Shaping a minibinder for a CHAD domain-containing protein

The surface this binder covers, on a CHAD domain-containing protein from Bordetella, is mostly helical. Small alanines lie among tyrosines, a phenylalanine and a tryptophan, making a largely hydrophobic patch that also includes an aspartate and a glutamine. The 71-residue minibinder lays two helices across it. All structures and binding outcomes here are computed predictions, with no experiment behind them.

Target sequence: AATAEAAAASPTIIPLAPPAEAAPPALRKRLTGRLRRWHLKVIDEGLRFGALELEARHELRKRVKRLRYGLSFAESLLPAARLRTYRKQLARVQDLLGEINDLAVARDYYQAALQAHPQAWFAVGWIGARLDGLTLQAQEAFDQLAHAKPFWK

Starting binder: PPDTEADRQRRLRDLARAMRFFAAVMADLIRFIAAVPDPDSDEGIRLRILLKVARAVSKLFDKEYAAIEAE

Here is the predicted structure of the unmutated complex.
């Protein structure tokens, strides 16, 4: 209460989540357990990323995004140093999956252009080579994430 | 043994046709990107990715054209 009154010097904005009041130990344990289960699912699918079909890749990308948001929500509630390192590694995974998705969409565009413009074949080929490289990088990034220090211990 | 100059000129003509296609694509994409009201929309993002690809391919064609000219 005294801390809240000191913070009231900012008349229209009040901090919504004071650290000690927002996360009872039981809630923190449940959150960490849920995030750990999401991590394990991401790793299970991610370690075989190159073998995943398109729909499975879409689902994995959604799981990575959800995990990243969950860790961002949990940032003030968990040990900062391990969480910060893990989040950096997860962000790299998310960036690679995003670029892969973006290029797959671009490939569809240029493939459709082949009907009228055979020259679009060169764009399709360029994208294919880039996607092969990015797939290898994604597999390496998932491997690094699988060996990261656990944020839940 | 094939006529190397006739083959070289055919390859240059084929490359020039492809280069003109990608130049037209880039010009159109630049106009479309400029017309998008929100550059961070899905459409704006998609158009910029398409332009990035067209630029990369066009750069490779420039290098190949110069290499064939130098033969």

At the start, binder helix 1 meets the region around target Q119 and F122, while helix 2 reaches across target D102, Y110 and W126. Each trial makes its substitutions in the running best binder, initially this starting design, and is compared with it.

1. Should I to Y at position 49 be adopted, the target is predicted to be held far more weakly. Binder I49, in helix 2, rests against target D102. The tyrosine variant cannot be placed reliably on the target, so its contacts are unknown, though the larger ring may be hard to accommodate.

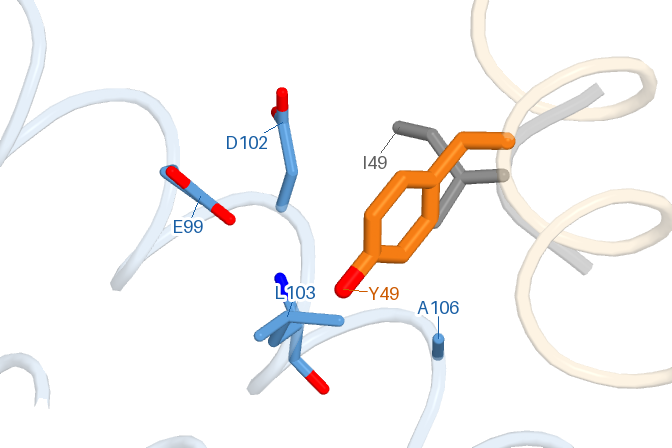
I to Y at position 49, overlaid on the earlier pose, with the old side chain gray, the new one orange and target E99, D102, L103 and A106 blue. Only one of the repeated predictions is pictured each time, with dashes for its possible hydrogen bonds; the description keeps to bonds found in a majority of the models.

2. The variant with F to I at position 21 is modelled as a far worse binder than the running best. In helix 1, binder F21 lies against target H117, Q119 and A120. No dependable arrangement emerges with isoleucine, suggesting that a shorter, branched side chain cannot replace the ring's broad face.

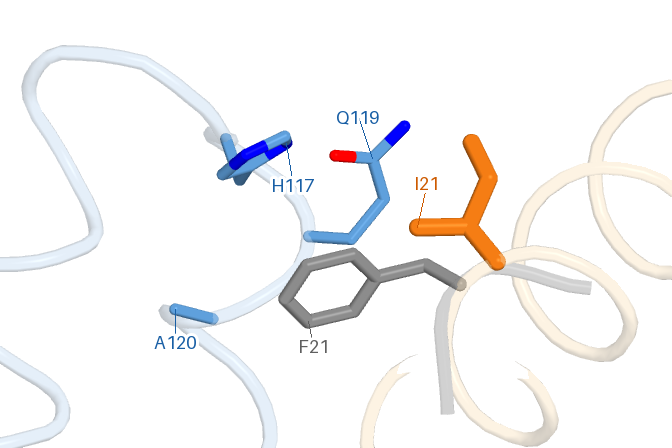
F to I at position 21, overlaid on the earlier pose beside target H117, Q119 and A120.

3. For V to L at position 53, the computed effect is strongly unfavorable for binding. Binder V53 nestles among target Y110, A123, W126 and I127, in the middle of the patch. Leucine is also hydrophobic, yet it leaves the binding mode uncertain, so size and shape probably matter here.

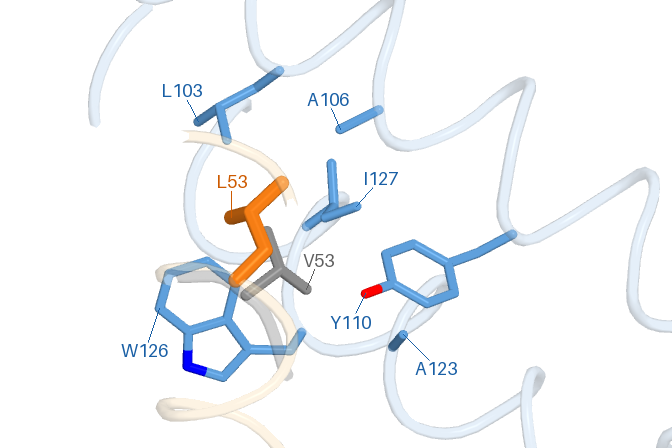
V to L at position 53, overlaid on the earlier pose near target Y110, A123, W126 and I127.

4. With F to R at position 32, predicted affinity goes up, and this variant becomes the running best. Neither side chain at this helix 1 position makes lasting contact with the target, so contacts do not explain the gain. In general, arginine tolerates exposure to water better than phenylalanine, which might contribute.

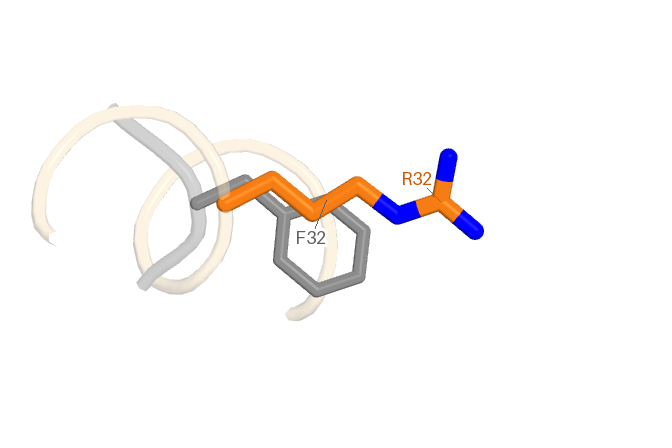
F to R at position 32, with no target residue near enough to draw.

5. Should F to L at position 22 and V to I at position 53 be adopted, a much weaker hold is expected. Binder F22 touches target Q119, F122 and A123, and binder V53 also meets that alanine. The variant finds no convincing placement. Losing the ring or enlarging the valine could spoil the fit, but the two effects cannot be separated.

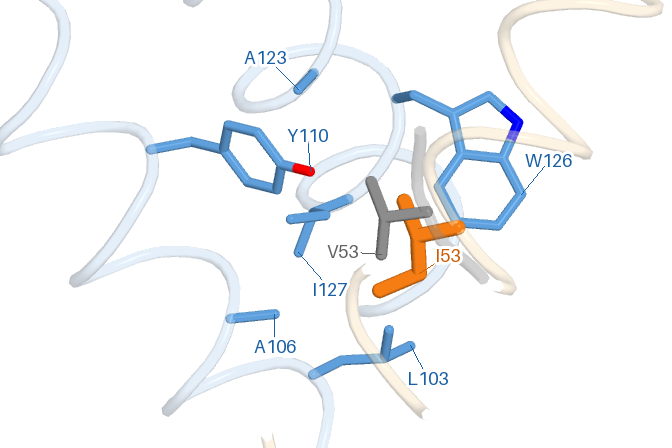
V to I at position 53, overlaid on the earlier pose near target Y110, A123, W126 and I127.

6. Combining L to S at position 50 with F to Y at position 61 gives a far worse predicted binder than the running best. Binder L50 covers target A106, Y109 and Y110, with a backbone hydrogen bond to Y110, while binder F61 leans on target F122. The new complex is too uncertain to read. Both substitutions bring hydroxyls into hydrophobic contacts, and either could be costly.

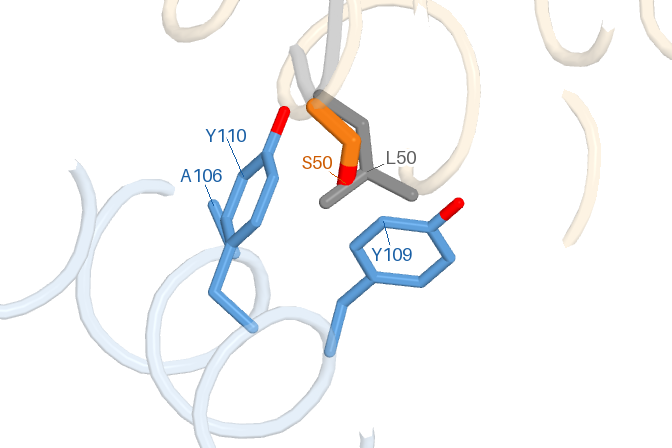
L to S at position 50, with target A106, Y109 and Y110.

7. For I to Y at position 49 plus A to I at position 56, the predicted effect on binding is very unfavorable. Binder Y49 reaches target L103 as well as D102, and binder I56 keeps the alanine's contact with target W126. Elsewhere, binder A18 gains target Q119, but binder V57 loses target W126. The added bulk may disturb how helix 2 sits, and the tyrosine already fares badly alone.

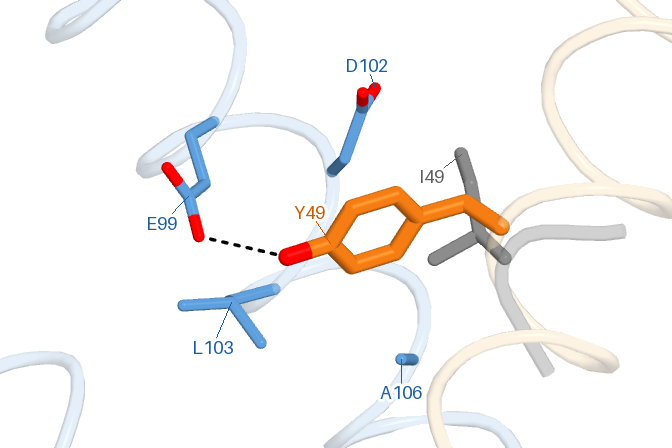
I to Y at position 49, with target E99, D102, L103 and A106.

8. With L to G at position 60, predicted affinity stays about the same. Binder L60 only grazes target W126, and glycine makes no persistent contact, so the leucine seems to add little. The running best still carries only R32 as a change from the start.

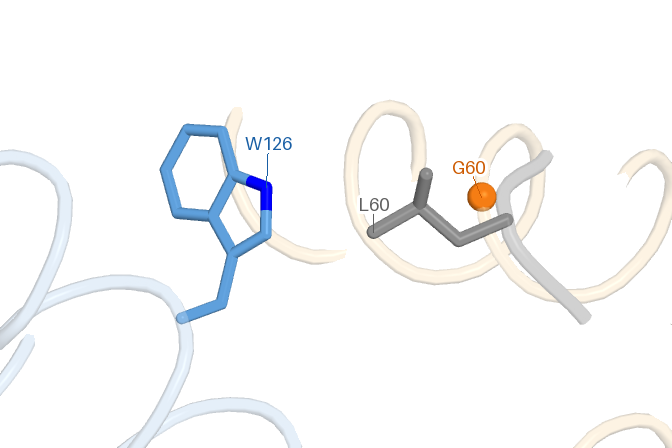
L to G at position 60, beside target W126.

9. Should F to L at position 21 and I to S at position 49 be adopted, the modelled hold on the target becomes far weaker. The pair removes the ring beside target H117, Q119 and A120 and shrinks the side chain beside target D102. No trustworthy complex results, and lost packing at either site could be responsible.

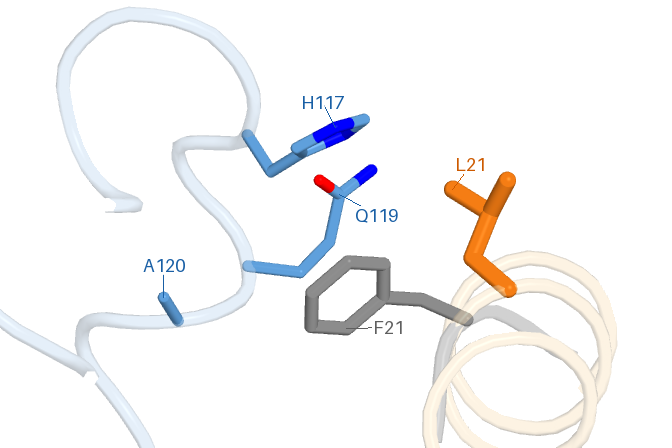
F to L at position 21, overlaid on the earlier pose beside target H117, Q119 and A120.

10. The variant with I to R at position 49 is predicted to bind worse than the running best. Binder R49 keeps the contact with target D102 and adds a salt bridge to it. Pairing charges means partly stripping them of water and restraining a flexible side chain, costs that may outweigh the attraction here.

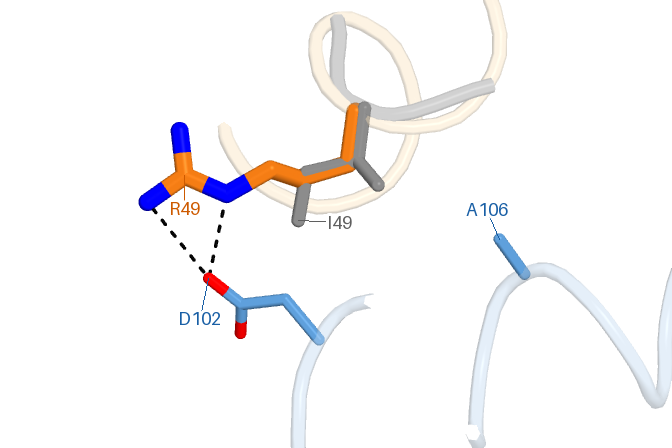
I to R at position 49, with target D102 and A106.

11. For F to N at position 22 with L to G at position 60, the computed effect is strongly favorable for binding, and both join the running best. Binder N22 trades the ring's contacts with target Q119, F122 and A123 for a hydrogen bond to target Y110. Binder G60, like the leucine, just brushes target W126. The whole binder shifts: its D14 and L15 now meet target F122, and its F21 reaches target Y110, while its V53 contact and L50 backbone hydrogen bond with that tyrosine disappear. Since G60 alone is neutral in trial 8, the asparagine likely drives the gain, perhaps by allowing this new seating.

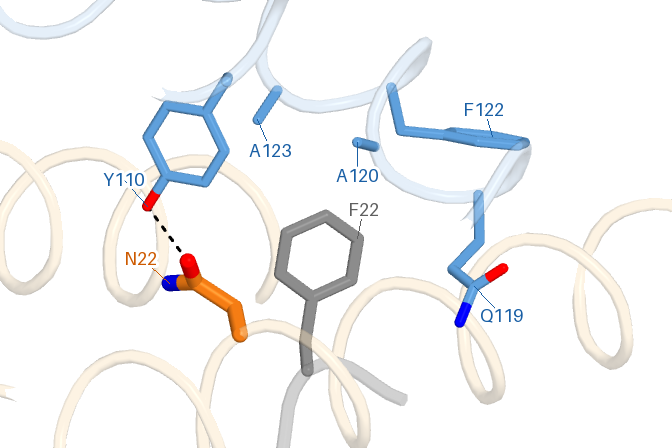
F to N at position 22, with target Y110, Q119, A120, F122 and A123.

12. With A to Y at position 54, predicted affinity drops sharply. Binder A54 only skims target Y110, and the variant has no reliable docked arrangement. A faint contact need not mean spare room, and a large ring here probably crowds the interface.

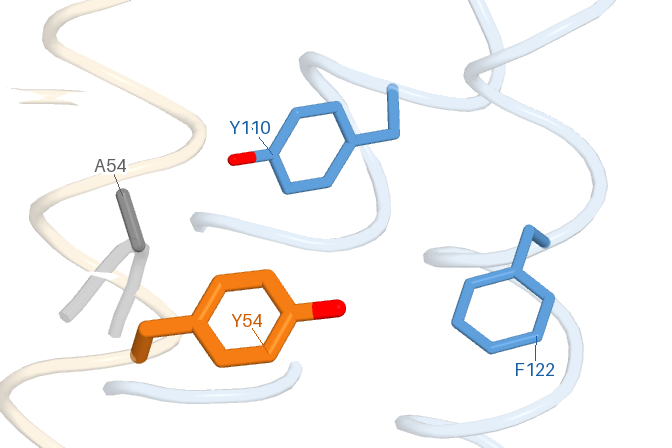
A to Y at position 54, with target Y110 and F122.

13. Should P to G at position 2 and V to I at position 57 be adopted, the target is expected to be held about equally tightly. Binder position 2 lies in a loop and engages the target in neither form. Binder I57 keeps the valine's contacts with target A123, W126 and I127 and adds Y110, while binder A56 loses target W126. These changes may offset each other, and neither substitution is kept.

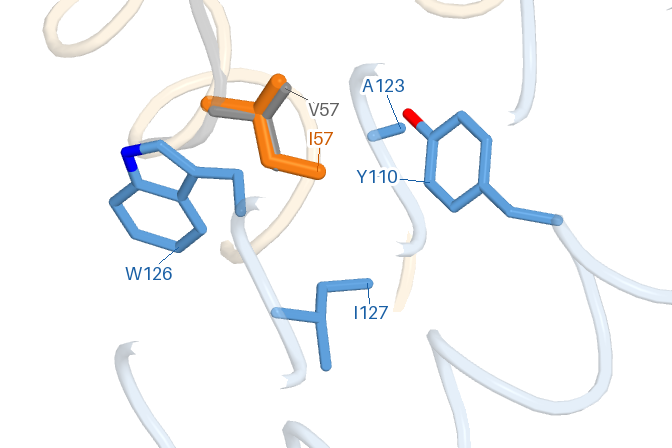
V to I at position 57, with target Y110, A123, W126 and I127.

14. The variant with R to K at position 46 is modelled as roughly as good a binder as the running best. Binder R46 by now only lightly touches target V105 and Y109, while lysine settles against V105. Both are long and positively charged, which may make them interchangeable here. The arginine stays.

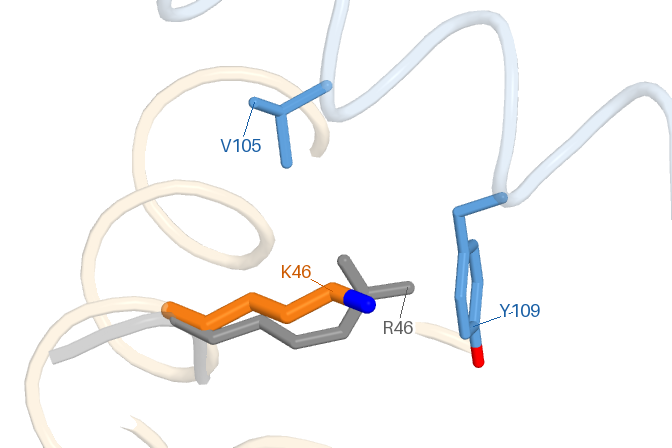
R to K at position 46, with target V105 and Y109.

15. For G to A at position 60, the predicted effect is essentially neutral for binding. The added methyl group firms up a marginal contact with target W126, but binder V57 loses target I127. The trade appears even, and glycine is retained.

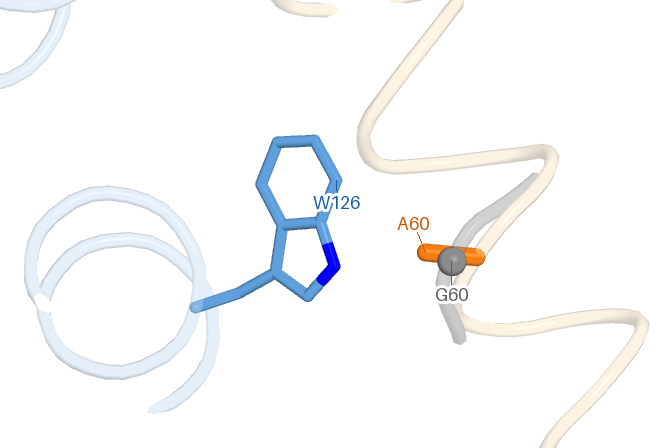
G to A at position 60, beside target W126.

16. With N to R at position 22 and I to L at position 49, predicted affinity falls steeply. In the running best, binder N22 hydrogen bonds to target Y110, and binder I49 sits against target D102 and V105. The variant's placement is unresolved. Arginine may be too long to replace asparagine, or leucine's different branching may fit poorly.

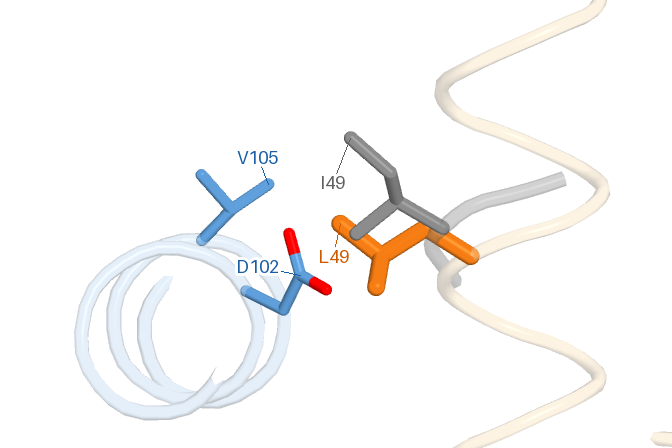
I to L at position 49, with target D102 and V105.

17. Should L to D at position 15 and A to H at position 18 be adopted, the target is predicted to be held more weakly. Both original helix 1 residues touch target F122. Binder H18 still does, but D15 makes no stable contact. That target ring also loses binder D14 and picks up binder F21, N22 and V57, while binder F21 leaves target Y110 and binder V25 leaves target Y109. The new charge, the added bulk or both may draw helix 1 away from the tyrosines.

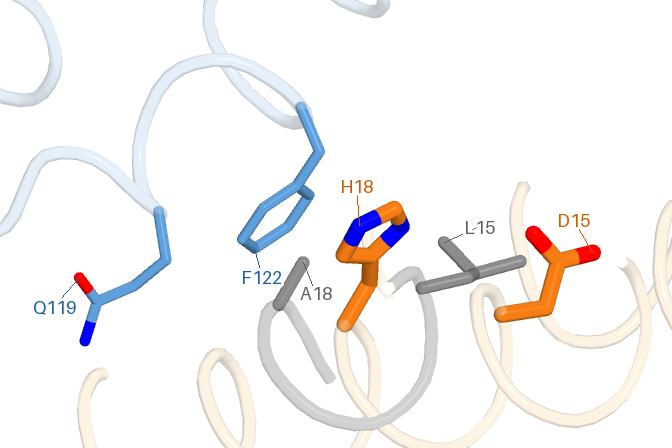
L to D at position 15 and A to H at position 18, with target Q119 and F122.

18. The variant with E to G at position 64 is expected to bind about as well as the running best. Neither residue at this helix 2 position consistently touches the target, which fits the lack of change. The glutamate remains.

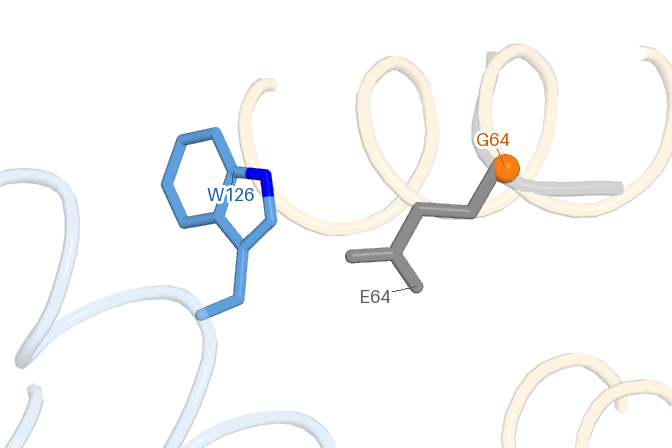
E to G at position 64, with target W126.

19. For L to W at position 50 with G to E at position 60, the computed effect is strongly unfavorable for binding. Binder W50 meets target V105, A106 and Y109, just as leucine does. Binder E60 presses against target W126, which glycine hardly reaches, and binder A56 loses its contact with that ring. An oversized tryptophan or a charge beside a hydrophobic surface could be at fault, but the contacts do not settle which.

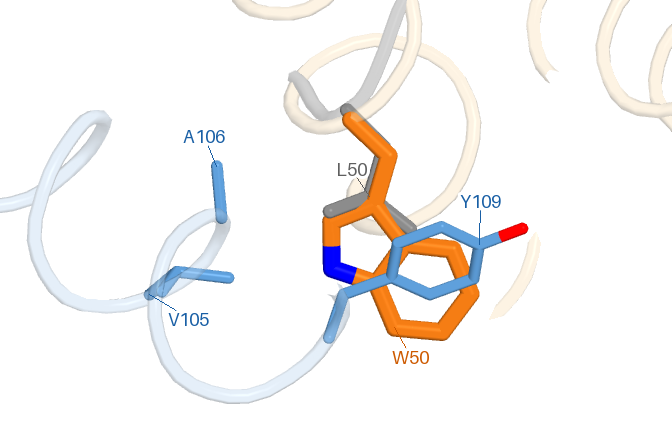
L to W at position 50, with target V105, A106 and Y109.

The best design overall comes from trial 11 and is predicted to bind far better than the start. It carries F to N at position 22, F to R at position 32 and L to G at position 60.

Final binder: PPDTEADRQRRLRDLARAMRFNAAVMADLIRRIAAVPDPDSDEGIRLRILLKVARAVSKGFDKEYAAIEAE

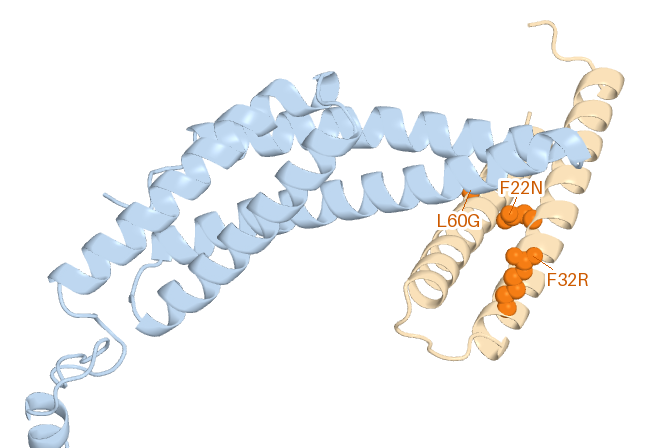
The final complex, with the target pale blue, the binder pale orange and side chains that differ from the start as orange spheres.

On binder helix 1, the predictions favor an aromatic F21 against target Y110, H117, Q119 and A120, next to a small, polar N22 that hydrogen bonds to target Y110. Binder V25 covers target Y109 and Y110, while binder D14, L15 and A18 gather around target F122. Away from the interface, arginine is preferred to phenylalanine at position 32.

On helix 2, they favor modestly sized hydrophobic side chains. Binder I49, L50 and V53 cover the stretch from target D102 to Y109, and binder A56 and V57 meet target W126. Flanking these, binder K52 forms a salt bridge with target D102, and the ring of binder F61 rests on target F122 and A123.

Binder positions 2, 46, 57, 60 and 64 show some tolerance. The predictions argue against tyrosine or arginine at 49, leucine at 53, a large ring at 54 and loss of the ring at 21. Overall, they favor a close fit of shape over extra bulk, even when that bulk brings a new contact.